The target was 4,5-DOPA dioxygenase extradiol from Bacteroidota.

Target sequence: MLIIGSGNLVHNLRMVAWNQLDTPGYAYDWAEEARTKMNDWILTGNHQPLVDYQKQGRAMQLAIPTPDHFLPLLYVLGLQNKQDQVELFNDQPLAGSLTMTSVMIRPS

Starting nanobody, numbered sequentially along its chain: QVQLQESGGGLVQAGGSLRLSCTASGRTLGIFLMGWFRQAPGKDREFVAAIDLSDGETDNAGSVKGRFTISRDNAKNTVYLQMNSLKPEDTAVYYCAALQGGLTPDEGYSVYWGQGTQVTVSS

Every structure described here, and every gain, loss or neutral effect, was computed rather than measured.

## Variant 1: D52E

The CDR2 edit D52E left predicted binding essentially unchanged. Binder Asp52 had hydrogen-bonded to target His11 and His69. The longer glutamate kept the bond to His11 and packed against both histidines, apparently an even exchange. The starting design remained the running best.

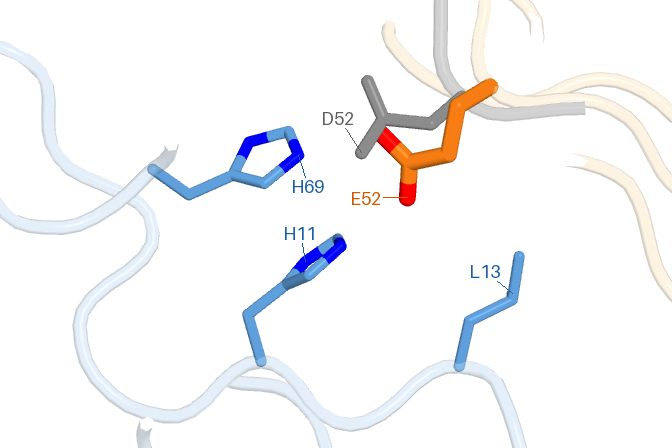
D52E beside target His11, Leu13 and His69, with the old side chain gray, the new one orange and target residues blue. Only one of the repeated predictions is pictured each time, with dashes for its possible hydrogen bonds; the text counts only contacts that most of the models share.

## Variant 2: F32S and T58K

F32S with T58K was neither favored nor disfavored by the calculation. In CDR1, Phe32 had rested on target Met100, which serine only grazed. In CDR2, Lys58 lacked the backbone hydrogen bond from Thr58 to target Arg14. Binder Leu99 shifted from target Leu21 to Met100, perhaps compensating in part.

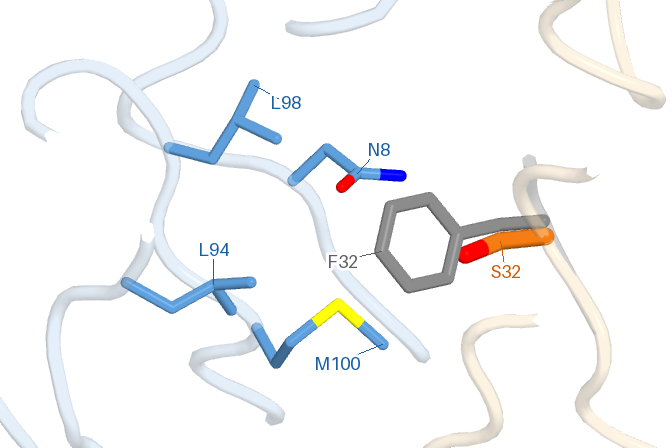
F32S with target Asn8, Leu94, Leu98 and Met100.

## Variant 3: L33S and D52K

Combining L33S and D52K greatly reduced predicted binding. No reliable pose emerged, so the new contacts were unknown. Serine may have forfeited the packing of binder Leu33 against target Trp18, and lysine may have suited the target histidines less well than aspartate. Neither edit was tested alone.

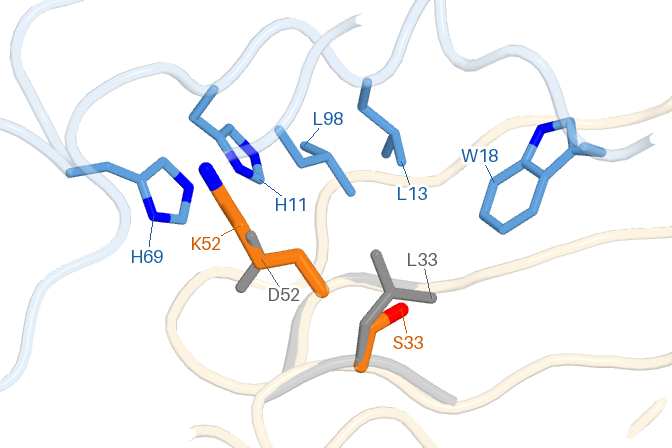
D52K and L33S laid onto the earlier design's pose, near target His11, Leu13, Trp18 and His69.

## Variant 4: D52S and L103W

The calculation disfavored D52S with L103W. Binder Ser52 lost the aspartate's hydrogen bonds to target His11 and His69, while Trp103 in CDR3, like the leucine before it, only skimmed target Phe89 and Asn90. Polar contacts were thus surrendered for bulk that found little purchase, although either edit could have been responsible.

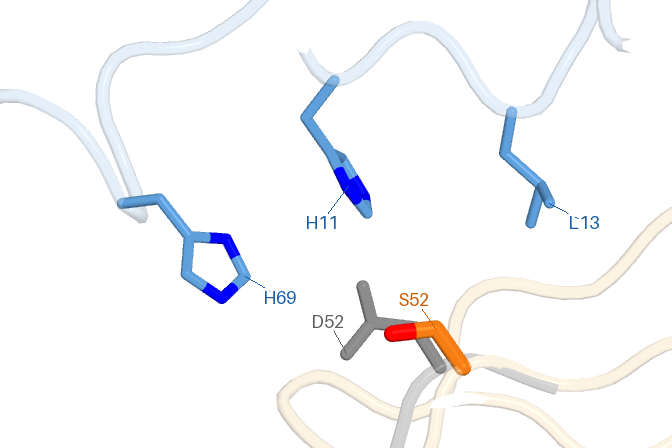
D52S near target His11, Leu13 and His69.

## Variant 5: T58D and L103F

With T58D and L103F, predicted binding stayed about level. Binder position 58 again lost its backbone bond to target Arg14 without evident cost, suggesting that the bond was dispensable. Binder Phe103 lay as loosely against target Phe89 and Asn90 as leucine had.

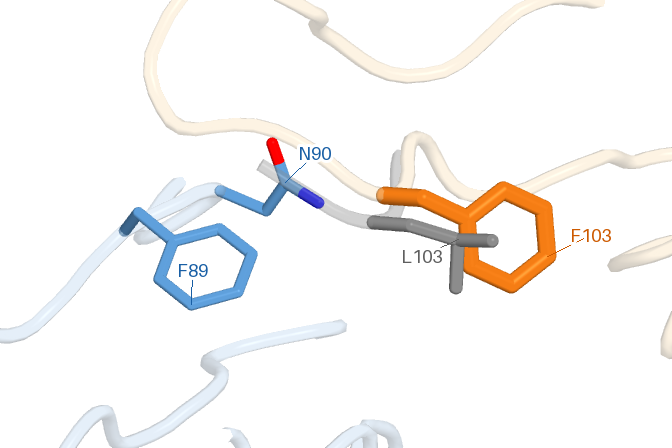
L103F beside target Phe89 and Asn90.

## Variant 6: S110G

S110G improved predicted binding and gave a new running best. Neither serine nor glycine at this CDR3 position touched the target steadily, but binder Glu107 gained a backbone hydrogen bond to target Asn90. Glycine permits unusual backbone angles and may have helped the loop settle.

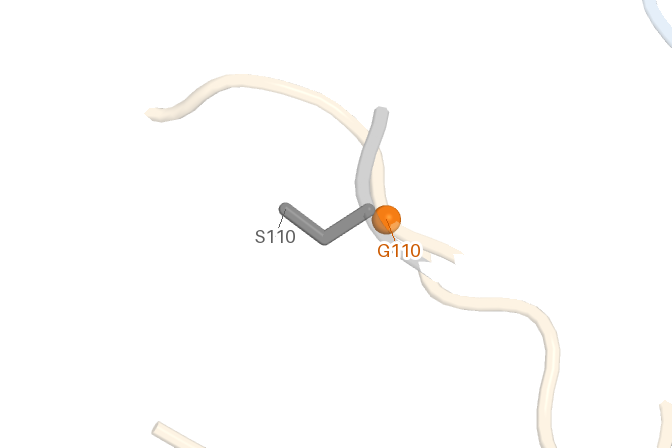
S110G, with no target residue close enough to be drawn.

## Variant 7: D52E and G101I

Added to S110G, the pair D52E and G101I was favored by the calculation, and both edits were carried forward. Binder Gly101 had scarcely reached target Met100, whereas isoleucine packed against target Gly7. Binder Glu52 retained the bonds to target His11 and His69 and also lay against Leu13. Elsewhere, binder Phe32 reached target Leu98, and the backbone of binder Gly102 bonded to target Ser102.

The earlier neutrality of D52E suggested that filling space at position 101 mattered more, but G101I was never tried alone.

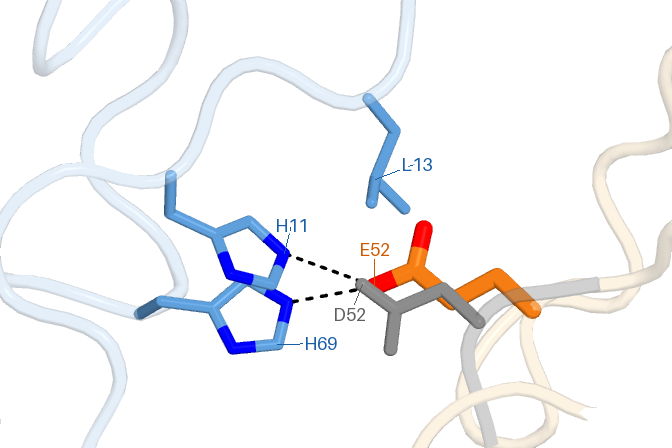
D52E with target His11, Leu13 and His69.

## Variant 8: G102Q

Predicted binding was reduced by G102Q. The backbone hydrogen bond at this binder position switched from target Ser102 to Asn90, and binder Tyr109 lost its packing on that asparagine. Glycine may have allowed a loop shape that glutamine could not easily adopt.

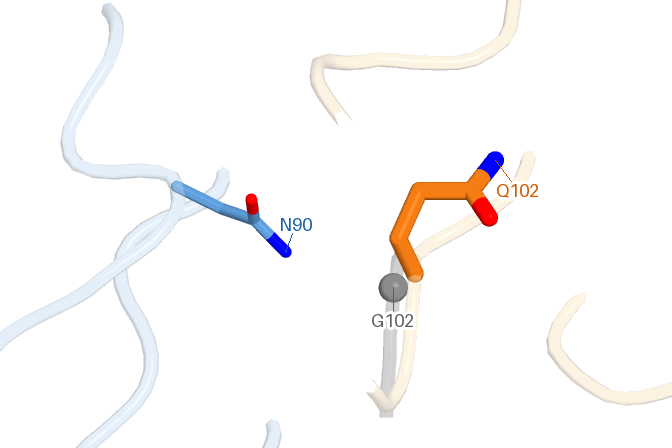
G102Q beside target Asn90.

## Variant 9: I101L

I101L made little difference to predicted binding, so the running best kept isoleucine. Leucine preserved the contact with target Gly7 and extended to Asn8 and Met100. The site appeared to accept either large aliphatic side chain, with no reward for the wider contact.

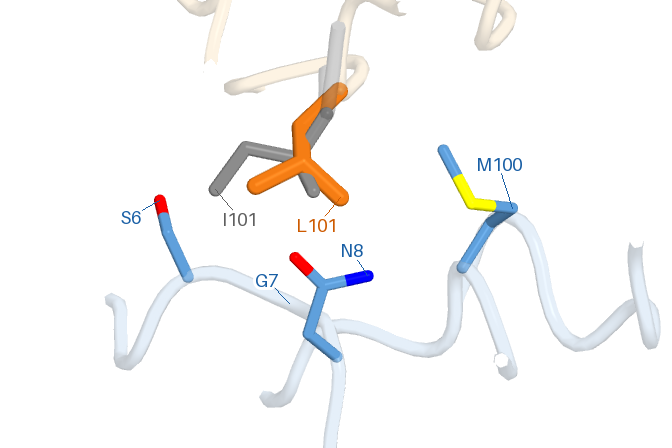
I101L among target Ser6, Gly7, Asn8 and Met100.

## Variant 10: Y109L

Y109L was strongly disfavored by the calculation. Binder Tyr109 had spanned target Asn90, Gln92 and Met100, but leucine no longer reached the methionine. Binder Phe32 also lost its packing against target Asn8, His11 and Leu98. The broad tyrosine ring may therefore have helped seat CDR1 as well as supplying contacts of its own.

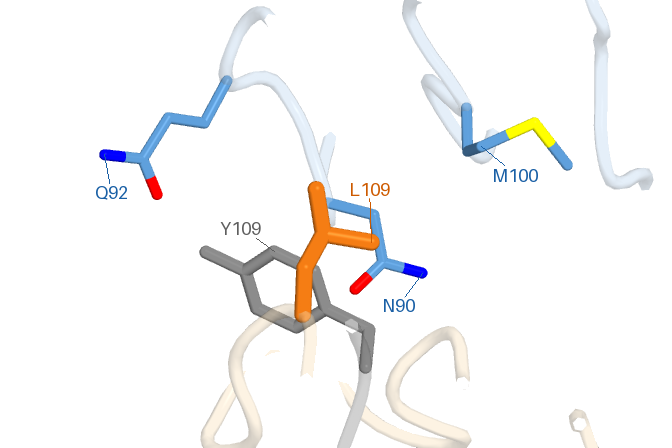
Y109L with target Asn90, Gln92 and Met100.

## Variant 11: E52M and I101A

Together, E52M and I101A lowered predicted binding. Binder Met52 lay against target His11 but did not reproduce the glutamate's hydrogen bonds. The small Ala101 touched target Met100 instead of Gly7. Lost polarity and lost bulk were both plausible causes and could not be separated.

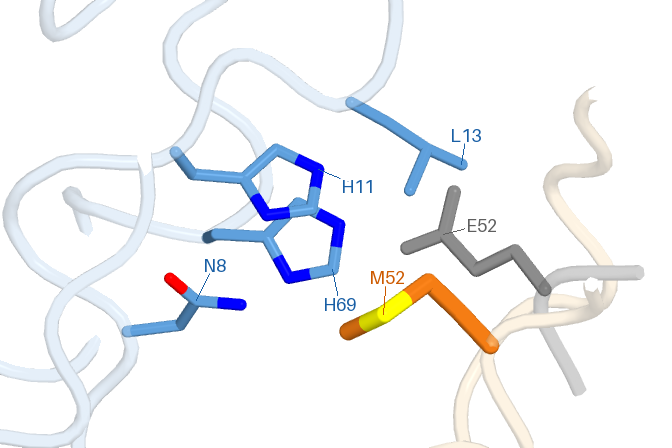
E52M near target Asn8, His11, Leu13 and His69.

## Variant 12: F32Q and E107T

Predicted binding fell sharply with F32Q and E107T. In the running best, Phe32 nestled among target Asn8, His11, Leu98 and Met100, whereas glutamine offered only a hydrogen bond to Asn8. Binder Glu107 had merely brushed target Asn90, and threonine made no stable contact. Loss of the ring was the likelier cause, though it was not isolated. The earlier tolerance of F32S may have reflected the smaller role of Phe32 in the starting design.

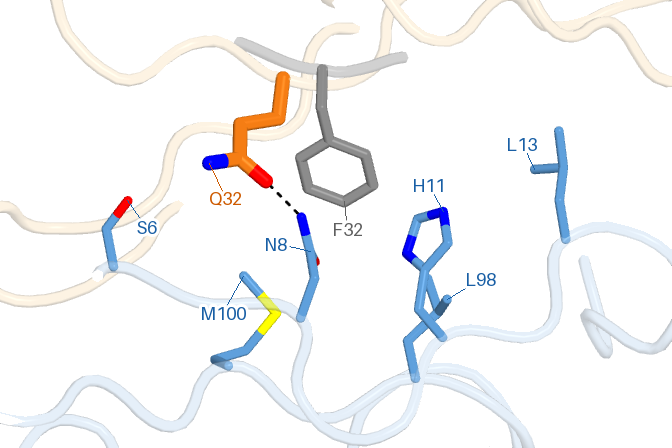
F32Q among target Asn8, His11, Leu98 and Met100.

## Variant 13: S54K and Y109I

The calculation heavily disfavored S54K with Y109I. Binder Ser54 had only light contact with target His69, and lysine found no steady partner. Binder Ile109 met target Asn90 and Leu94 but gave up Gln92 and Met100, while binder Phe32 lost the same packing as with Y109L. That parallel pointed to the missing tyrosine without excluding an effect of S54K.

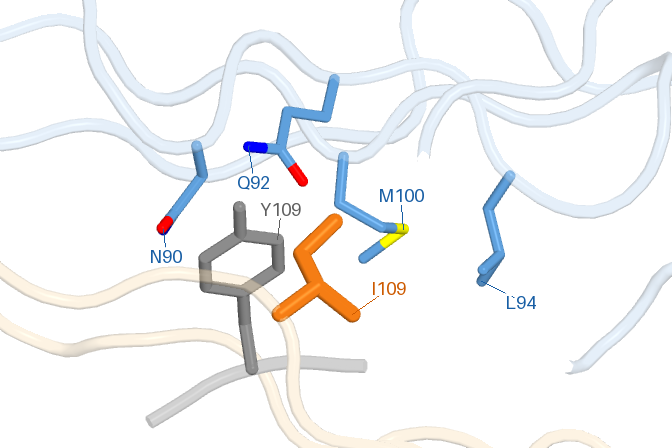
Y109I with target Asn90, Gln92, Leu94 and Met100.

## Variant 14: F32Y and I101L

Pairing F32Y with I101L caused a large reduction in predicted binding. Of the phenylalanine's target partners, Tyr32 kept only Met100. Binder Leu101 packed against target Asn90 and Met100 rather than Gly7, and binder Gly102 lost its bond to target Ser102. Because I101L alone had been neutral, F32Y was implicated, at least in this combination. Its hydroxyl may have been difficult to accommodate in a snug site.

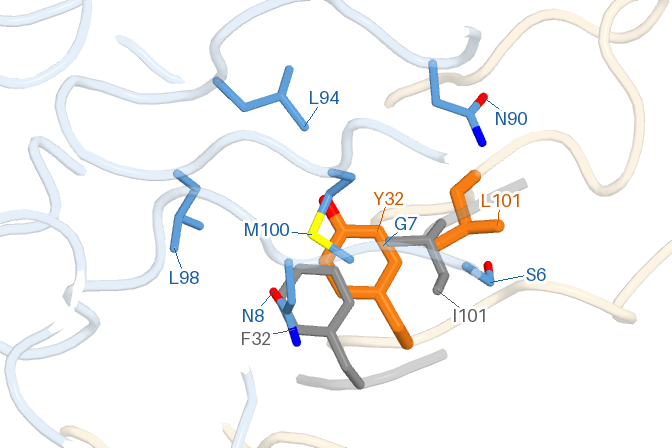
F32Y and I101L near target Gly7, Asn8, Asn90, Leu98 and Met100.

## Variant 15: V111M

V111M reduced predicted binding. Binder Val111 had packed against target Leu94, whereas methionine reached Leu21. Binder Phe32 also lost its packing with target His11 and Leu98, suggesting that the longer side chain had shifted how the nanobody sat.

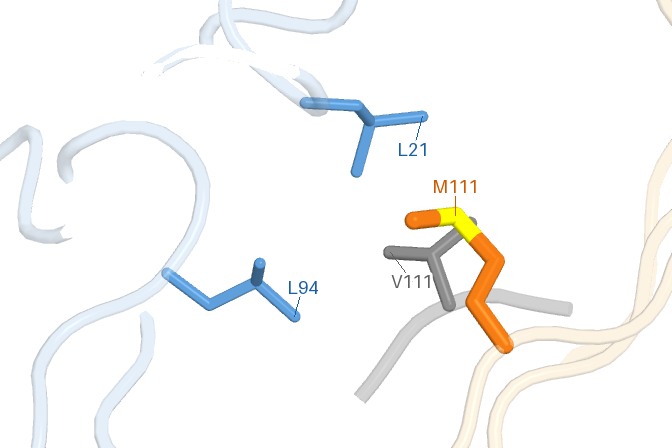
V111M beside target Leu21 and Leu94.

## Variant 16: D59T and L103F

D59T with L103F was favored by the calculation, and both edits entered the running best. Binder Thr59 gave up the aspartate's hydrogen bond to target Trp18, and Phe103 only grazed target Phe89, as leucine had. Farther away, framework Trp113 gained packing and a hydrogen bond with target Asp22, while binder Glu52 lost its bond to target His11. The local contacts did not explain the improvement, and neither edit was isolated.

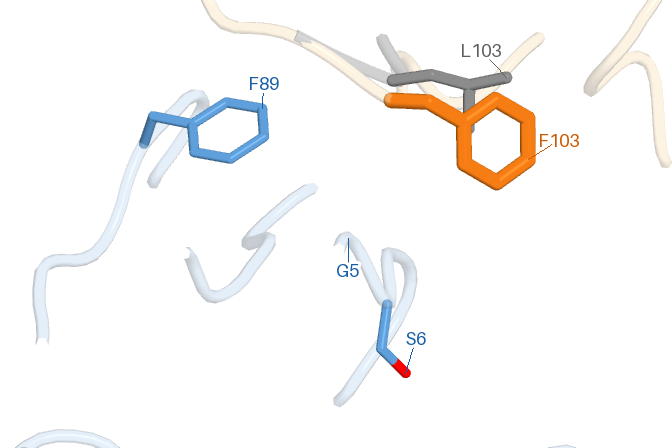
L103F near target Gly5, Ser6 and Phe89.

## The resulting design

Variant 16 was the best overall, carrying D52E, D59T, G101I, L103F and S110G. Its predicted binding was greatly improved over the start, and its interface was modelled with confidence.

Final sequence: QVQLQESGGGLVQAGGSLRLSCTASGRTLGIFLMGWFRQAPGKDREFVAAIELSDGETTNAGSVKGRFTISRDNAKNTVYLQMNSLKPEDTAVYYCAALQIGFTPDEGYGVYWGQGTQVTVSS

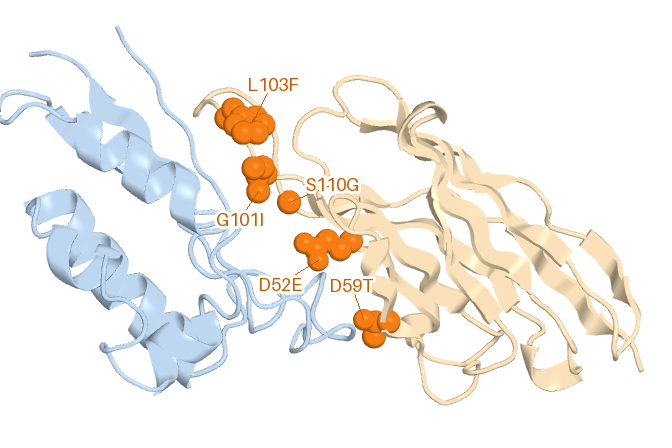
The whole final complex, with the target pale blue, the binder pale orange and side chains that differ from the start as orange spheres.

## What the target asked of a binder

The predictions favored mostly nonpolar packing against the target's loops. Phenylalanine was preferred at binder position 32 once it lay among target Asn8, His11, Leu98 and Met100, as was tyrosine at 109, against target Asn90 and Met100. CDR3 did best with isoleucine or leucine at 101, glycine at 102 and 110, and a compact valine at 111. At binder position 52, near target His11, Leu13 and His69, the better designs kept an acidic side chain, although the alternatives were tried only alongside other edits.

Other contacts stood in the final model but were largely untested. Binder Leu33, Phe37, Phe47 and Ala50 gathered around target Trp18, binder Arg45 and Trp113 engaged target Asp22, binder Leu99 bridged target Leu21 and Leu94, and binder Pro105 covered target Phe89 and Met104.

The calculations argued against aliphatic replacements for binder Tyr109, polar groups at a well-packed position 32, glutamine at 102 and methionine at 111. Several disfavored variants loosened binder Phe32 from a distance, so the predictions favored edits that kept this ring seated.